The target was the type I restriction enzyme R protein N-terminal domain-containing protein from Candidatus Ornithobacterium hominis. Its site combined one side of a helix, the neighbouring strands and their flanking loops, and the binder was a nanobody (VHH) of 113 residues.

Target sequence: MEDDAKNFLSLEKKGNKIYCAARKIWLVRTPEEEVRQHFILWLSQELGYPISLMQAEKKVNQRVAHRFDLFIQAKQKIILCEFKAPKIIIDQSVLNQIIRYQPQVNADYFLLSNGVETLIFFVDKKLRKIKALENLPNYHQL

Starting nanobody: DVQLQASGGGSVQAGGSLRLSCVASQNISSDASVGWYRQVPGSQRERVALILGDIIAYAGSVEGRFTISRDNAKNSIYLQMNNLKPEDSAVYYCRAWNSDDYWGQGTQVTVSS

Predicted complex (target, then binder):
């Protein structure tokens, strides 16, 4: 009972390196990078998002230097993710970072995580409000 | 060391209201984020409501029924809970955080049908 999703159930590590399936390269292992790679696998394996739709370290646009940790564009929806090392508390400054660039990106969902706590938000563009969610929608339910 | 004390829980019939209060032992920076979480035995603690700067966010299951507020002059965080349902029964925890992370010890809410 194996499928393509199960090939990503565990992180691929080699010495001081960790594999990023989204970028198809080996990176230096840091606590933040481990969180990011764990979530890439989780998004693919548990929620069904194709890794080919994920862009790690995505520039906001061609004119702005800021990069999002993970950017997903699927079925006309945009999901932005920011990751931190486990010892970093997820607070308002992390959310402000995403909100600052929302006019340029027009995201539908935010996911913020340090691997210990994960905050998921839906952006209600009609009401101009952000609502907390317990879970991100599955790819097929998007 | 900042201590948060939650109170205001209790038993109420479905459709009723409760107001939870959380008082800090010392001033908490106005820049700190605040929130209410709840936990049913055997489940993970879930986020109910939070204030992050200008953003106020609620879990979908409580939106329209619960209101989070804070009173910085009183070092207090509140959760007004209206139209309570049996599935709202849980231990409710307040939280305040910035570079430091503080949790209250919880207050039980029990909603009977």
């Amino acid at each position: 009972m194996e499928d393509d999703a199960k090939n990503f159930l565990s992180l691929e590590k080699k010495g001081n390196k960790i594999y990023c399936a989204a970028r198809k390269i080996w990176l230096v292992r840091t606590p933040e990078e481990e969180v990011r790679q764990h979530f890439i696998l989780w998004l693919s394996q548990e929620l069904g998002y194709p890794i080919s739709l994920m862009q790690a370290e995505k520039k906001v646009n061609q004119r702005v230097a800021h990069r999002f940790d993970l950017f997903i564009q699927a079925k006309q929806k945009i999901i932005l993710c920011e990751f931190k090392a486990p010892k970093i508390i997820i607070d308002q400054s992390v959310l402000n970072q995403i909100i600052r660039y929302q006019p340029q990106v027009n995201a539908d969902y935010f996911l913020l995580s340090n691997g210990v706590e994960t905050l998921i938000f839906f952006v209600d563009k009609k009401l101009r409000k952000i609502k907390a969610l317990e879970n991100l929608p599955n790819y097929h339910q998007l | 060391d900042v201590q948060l004390q939650a109170s205001g829980g209790g038993s109420v019939q479905a459709g009723g209201s409760l107001r939870l209060s959380c008082v800090a032992s010392q001033n908490i920076s106005s820049d700190a984020s605040v929130g209410w979480y709840r936990q049913v035995p055997g489940s993970q603690r879930e986020r109910v409501a939070l204030i992050l700067g200008d953003i106020i966010a609620y879990a979908g299951s409580v939106e329209g029924r619960f209101t989070i507020s804070r009173d910085n002059a009183k070092n207090s965080i509140y959760l007004q809970m209206n139209n309570l349902k049996p599935e709202d029964s849980a231990v409710y925890y307040c939280r305040a955080w910035n570079s430091d992370d503080y949790w209250g010890q919880g207050t039980q809410v029990t909603v009977s049908s």

All structures, and all verdicts on whether a mutation helped or hurt binding, were computed rather than measured. Numbering ran sequentially along each chain and followed no antibody scheme. Each mutant was compared with its parent, the best design up to that point.

In the starting model, the nanobody's CDR2 residues L52, I55 and A57 lay across target D91, Q92, L95, I99, F121 and A132. W97 of CDR3 rested on target I89 and D91 and hydrogen-bonded to the backbone of I90. Target E117 took a hydrogen bond from framework Y37 and formed salt bridges with framework R47 and CDR3 R95.

The first mutant, G53->L/A57->I in CDR2, ranked worse than the starting design. In the parent, the backbone of G53 hydrogen-bonded to target Q92, and A57 sat against target F121 and A132. The mutant could not be placed reliably on the target. Larger side chains may have crowded these close approaches, though neither mutation was tested alone.

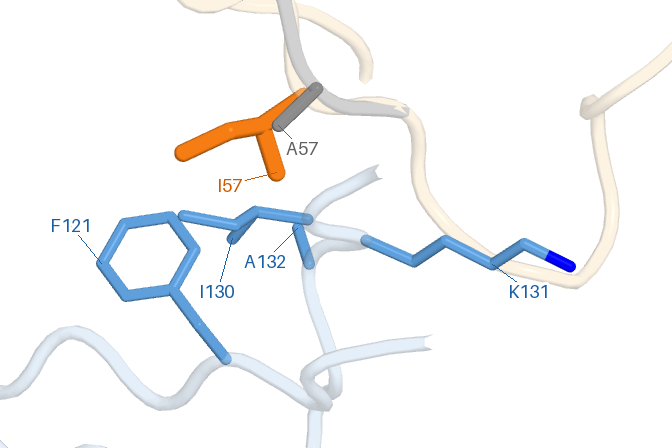
A57->I overlaid on the parent's pose, with the old side chain in gray, the new one in orange and target F121, I130, K131 and A132 in blue. Each close-up shows one of several predicted models, with close polar atoms joined by dashes; only those that persist from model to model count as bonds in the text.

With D101->I in CDR3, computed binding went down. The aspartate had only grazed target I89. An isoleucine might seem a natural partner for that hydrophobic residue, but no dependable binding mode emerged, so the contacts left the loss unexplained.

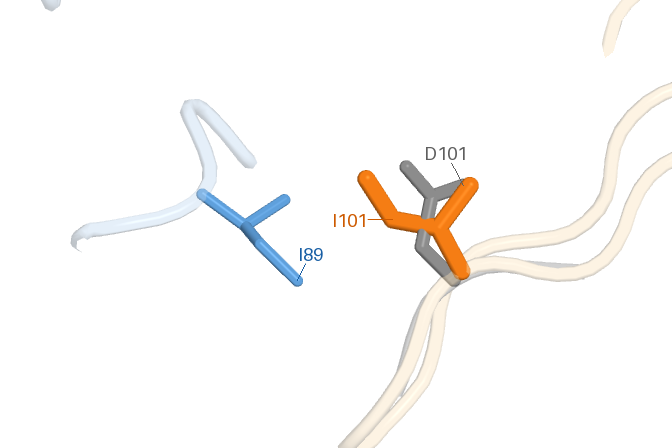
D101->I beside target I89, superimposed on the parent's pose.

The CDR1 mutation A32->M was computed to be favorable and was carried forward. Neither alanine nor methionine kept a lasting contact with the target, although binder I55 gained packing against target F121. Any benefit was probably indirect, perhaps through the way the binder's loops settled against each other.

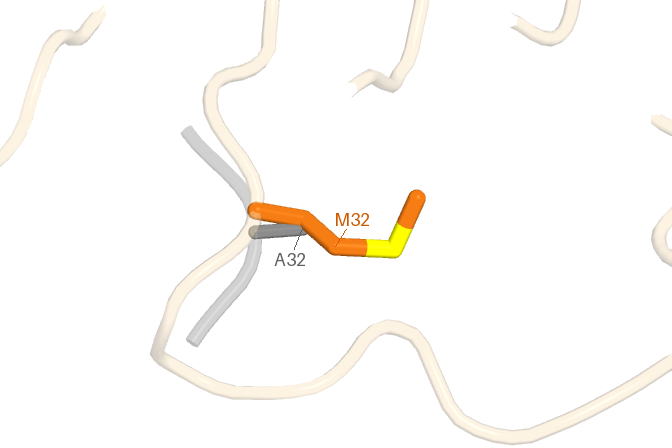
A32->M, with no target residue near enough to be drawn.

D101->I was then made on the M32 parent, where it ranked far worse. Here D101 packed against target I89, and its replacement again left the complex without a trustworthy model. The result on both backgrounds suggested that the aspartate mattered, possibly by supporting the shape of CDR3.

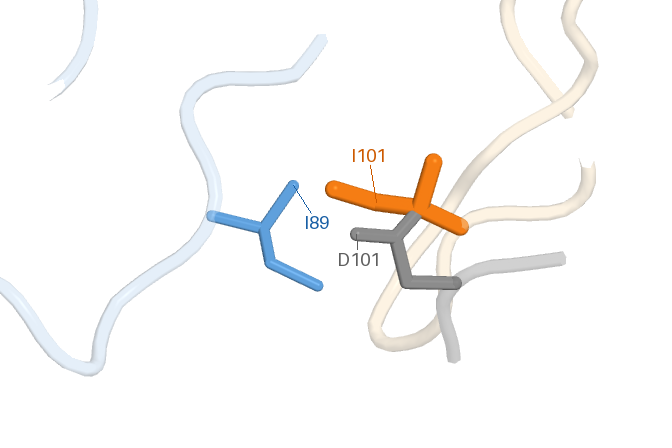
D101->I in the M32 background, next to target I89.

Computed binding rose sharply with L52->F in CDR2, and this mutant became the parent. Leucine had touched target D91, Q92 and L95. Phenylalanine kept those contacts and also reached L119 and F121, so the larger, flat ring appeared to bridge the hydrophobic surface between helix and strand. Its neighbours adjusted as well: binder S33 gained a hydrogen bond to target Q92 as G53 lost its own, binder I55 left target L95, and binder A57 eased away from target A132.

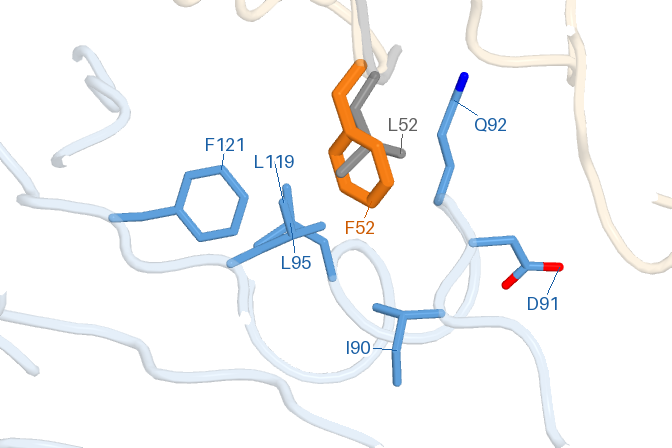
L52->F among target I90, D91, Q92, L95, L119 and F121.

S33->H/A57->Y, spanning CDR1 and CDR2, was expected to be a much weaker binder. Serine's hydrogen bond to target Q92 gave way to a histidine that packed against Q92 and bonded to its backbone. Tyrosine spread over target A132, L133 and E134, where alanine had just brushed A132. However, binder W97 lost its packing on target D91. The added bulk may have disturbed the fit of CDR3, but the blame could not be assigned to either mutation.

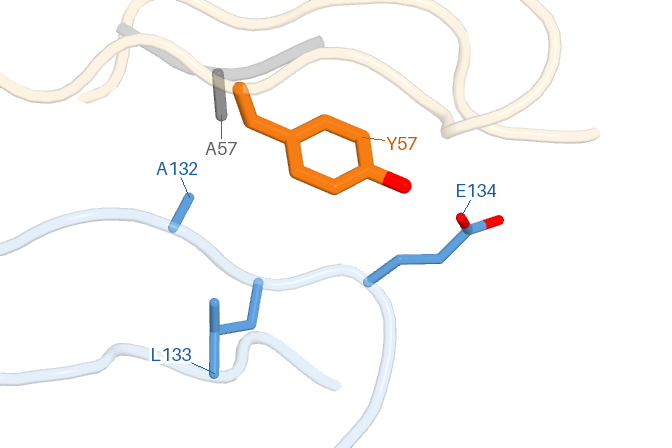
A57->Y alongside target A132, L133 and E134.

F52->V in CDR2 was computed to be strongly unfavorable. The ring had stretched from target D91, Q92 and L95 across to L119 and F121, whereas the valine mutant found no convincing position. A short, branched side chain presumably could not span that surface.

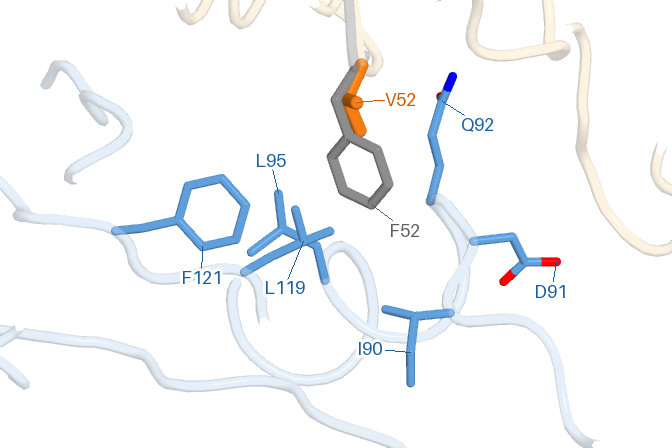
F52->V laid onto the parent's pose, with target I90, D91, Q92, L95, L119 and F121.

The CDR3 mutant N98->P/D101->E ranked far below the parent. N98 had made only glancing contact with target I89 and D91, while D101 lay against I89. The mutant's placement was too uncertain to read new contacts from. Proline restricts the backbone and glutamate holds its charge farther out than aspartate, so either could have upset the loop.

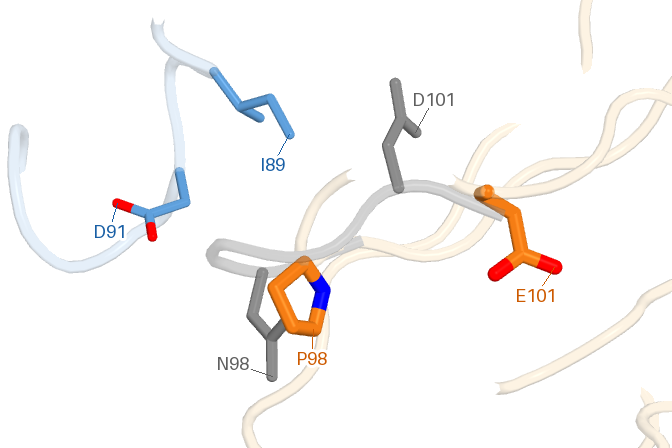
N98->P/D101->E overlaid on the parent's pose near target I89 and D91.

For S33->K/S99->R, in CDR1 and CDR3, computed binding fell steeply. S33 had hydrogen-bonded to target Q92, and the backbone of S99 to target D91. Lysine instead bonded to the backbone of target I90, lay against L119 and formed a salt bridge with E117, while arginine leaned on target I89. The nanobody shifted: its Y37 and R47 let go of target E117, and R47 also left the backbone of target T118, engaging L133 and E134 instead. The lysine may have competed for an acid that already had good partners, although the arginine could also have contributed.

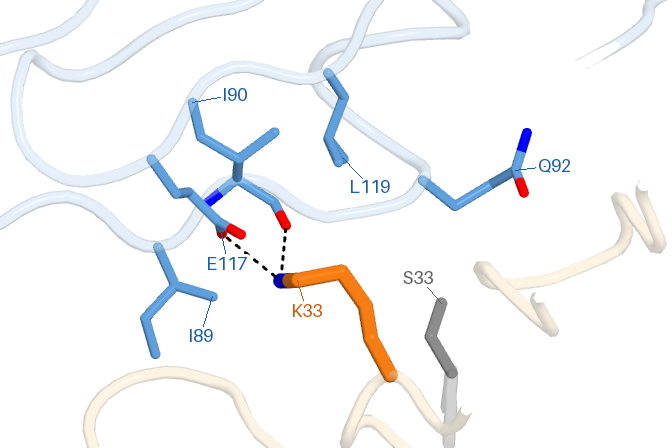
S33->K with target I89, I90, Q92, E117 and L119.

F52->Y in CDR2 ranked worse. Tyrosine kept the ring's contacts with target D91, Q92, L95, L119 and F121 and added a hydrogen bond to the backbone of D91, so the contacts alone did not explain the drop. One possibility was that stripping water from a hydroxyl in this largely hydrophobic spot cost more than the new bond returned.

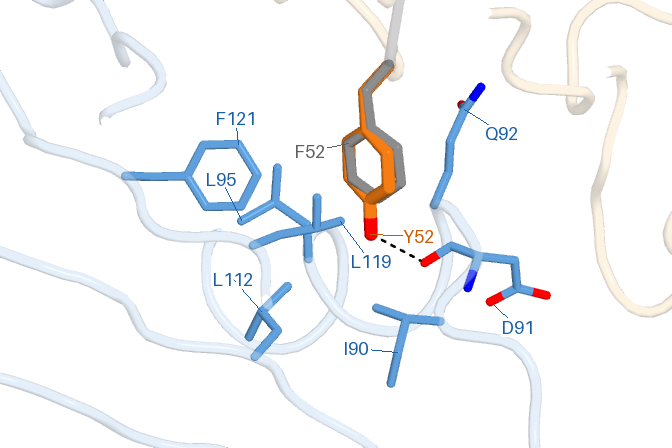
F52->Y surrounded by target I90, D91, Q92, L95, L112, L119 and F121.

Combining CDR2 and CDR3 mutations in F52->L/N98->F gave what was expected to be a far weaker binder. No reliable arrangement of the complex was found. Leucine had earlier fallen short of target L119 and F121, so giving up the ring probably hurt. The effect of a bulky residue at position 98, where asparagine had only skimmed target I89 and D91, could not be separated from that.

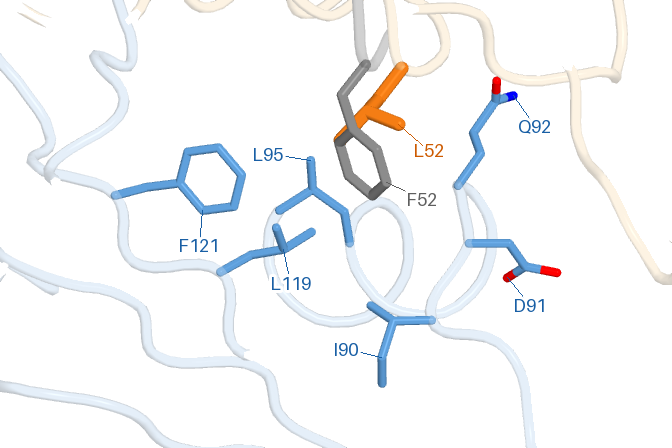
F52->L facing target I90, D91, Q92, L95, L119 and F121.

F52->Y/S99->G, in the same loops, was computed to be highly unfavorable. Tyrosine made the same contacts as it had alone, and glycine preserved the backbone hydrogen bond from position 99 to target D91, but binder I55 lost its packing against target A132. The drop was larger than for tyrosine alone, which hinted at a further cost from glycine, perhaps through a more flexible CDR3.

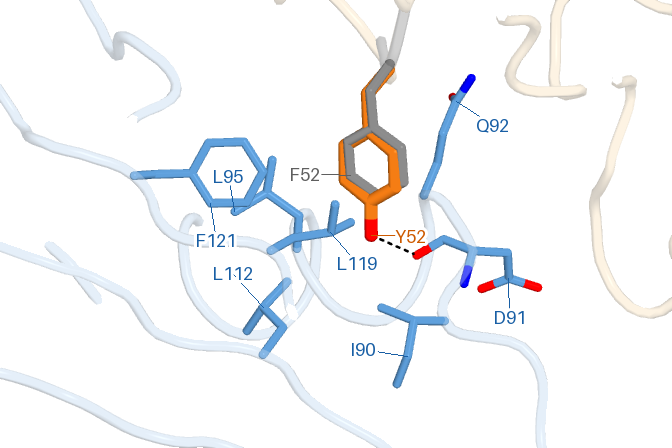
F52->Y in the double mutant, with target I90, D91, Q92, L95, L112, L119 and F121.

With S33->A/G53->A, in CDR1 and CDR2, computed binding went up, and both mutations were kept. In the parent, S33 hydrogen-bonded to target Q92 and G53 hardly reached it. Each alanine now packed against Q92 and hydrogen-bonded to it through the binder's backbone, while binder I55 gained contact with target K131. Methyl groups seemed small enough to fit around the glutamine while letting the backbone approach, though the share of each was unknown.

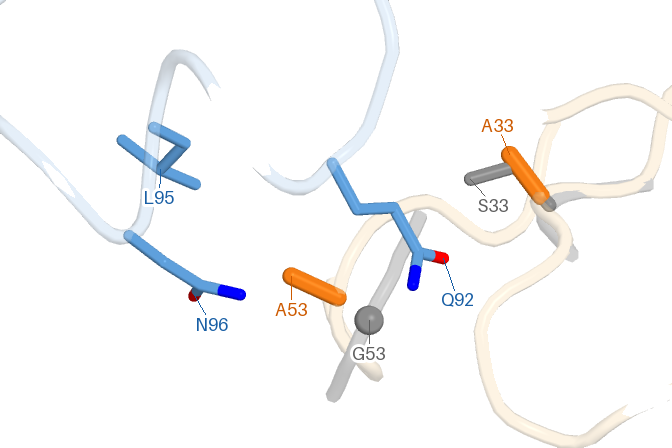
S33->A/G53->A near target Q92, L95 and N96.

The mutant D31->N/S99->Y, in CDR1 and CDR3, ranked far worse than this new parent. Position 31 retained its backbone hydrogen bond to target Q92. Position 99 lost its backbone bond to target D91, and the tyrosine made only marginal contact with I89 and D91. That lost bond was a plausible cause, but removing the charge at position 31 may also have mattered.

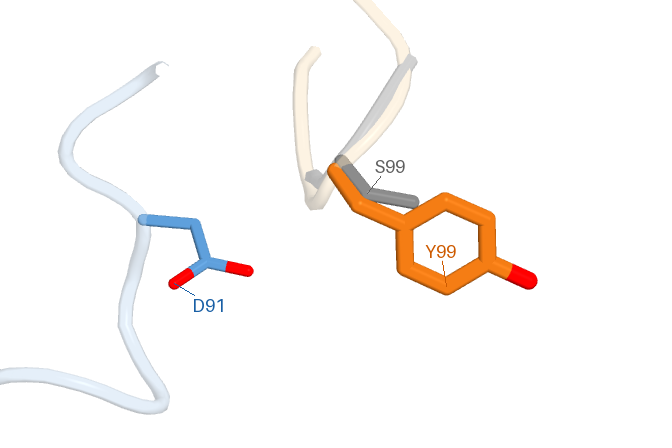
S99->Y beside target D91.

R95->V in CDR3 sent computed binding far down. The arginine had formed a salt bridge with target E117, and without it the nanobody had no well-defined place on the target. Valine offers neither the charge nor the reach, which suggested that this ion pair was an important anchor.

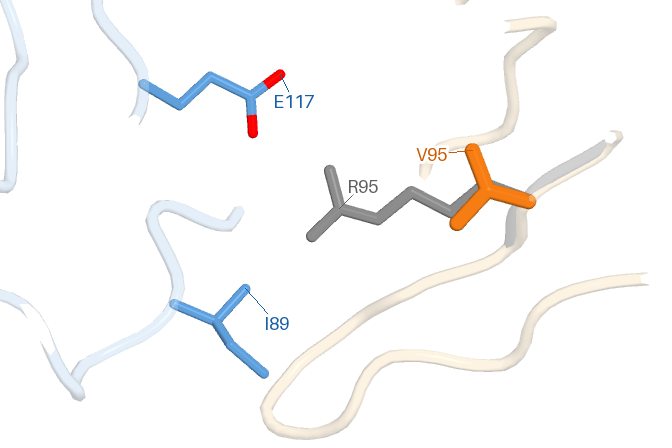
R95->V superimposed on the parent's pose, with target I89 and E117.

The best design overall was A32->M/S33->A/L52->F/G53->A. It ranked far better than the starting nanobody, and its interface was predicted with confidence.

Final nanobody: DVQLQASGGGSVQAGGSLRLSCVASQNISSDMAVGWYRQVPGSQRERVALIFADIIAYAGSVEGRFTISRDNAKNSIYLQMNNLKPEDSAVYYCRAWNSDDYWGQGTQVTVSS

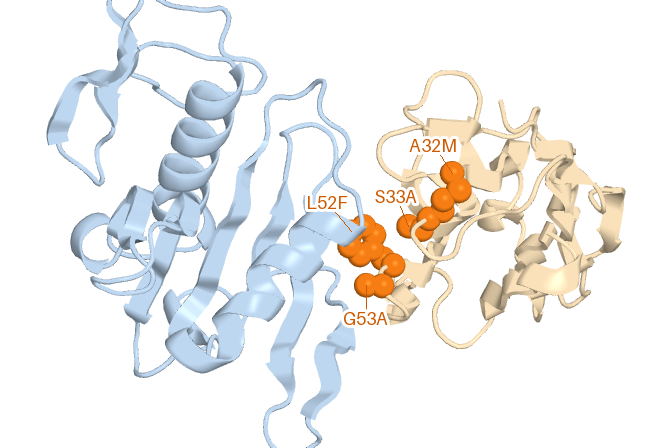
The whole final complex, with the target in pale blue, the binder in pale orange and the side chains that differ from the start as orange spheres.

Against this target, the predictions favored phenylalanine at binder position 52, covering target I90, D91, Q92, L95, L119 and F121. Smaller aliphatic residues and the more polar tyrosine all ranked lower. Around target Q92 they favored alanines at positions 33 and 53, taken as a pair, with methionine at 32 apparently helping indirectly. The favored interface also kept binder Y37, R47 and R95 as hydrogen-bonding and positively charged partners for target E117, and hydrophobic I55 against target F121 and I130 to A132. Along target I89 to D91 it retained the binder's aromatic W97, small polar S99 and acidic D101. Of these retained residues, Y37, R47, I55 and W97 were never varied, so their roles rested on modelled contacts alone.

The predictions argued against hydrophobic replacements for R95 or D101. They also disfavored combinations that put bulky residues at binder positions 33, 53 or 57, or that altered N98 or S99, although those changes were only tested in pairs. Extra contacts were no guarantee of improvement, since several mutants gained a hydrogen bond, a salt bridge or broader packing and still ranked worse.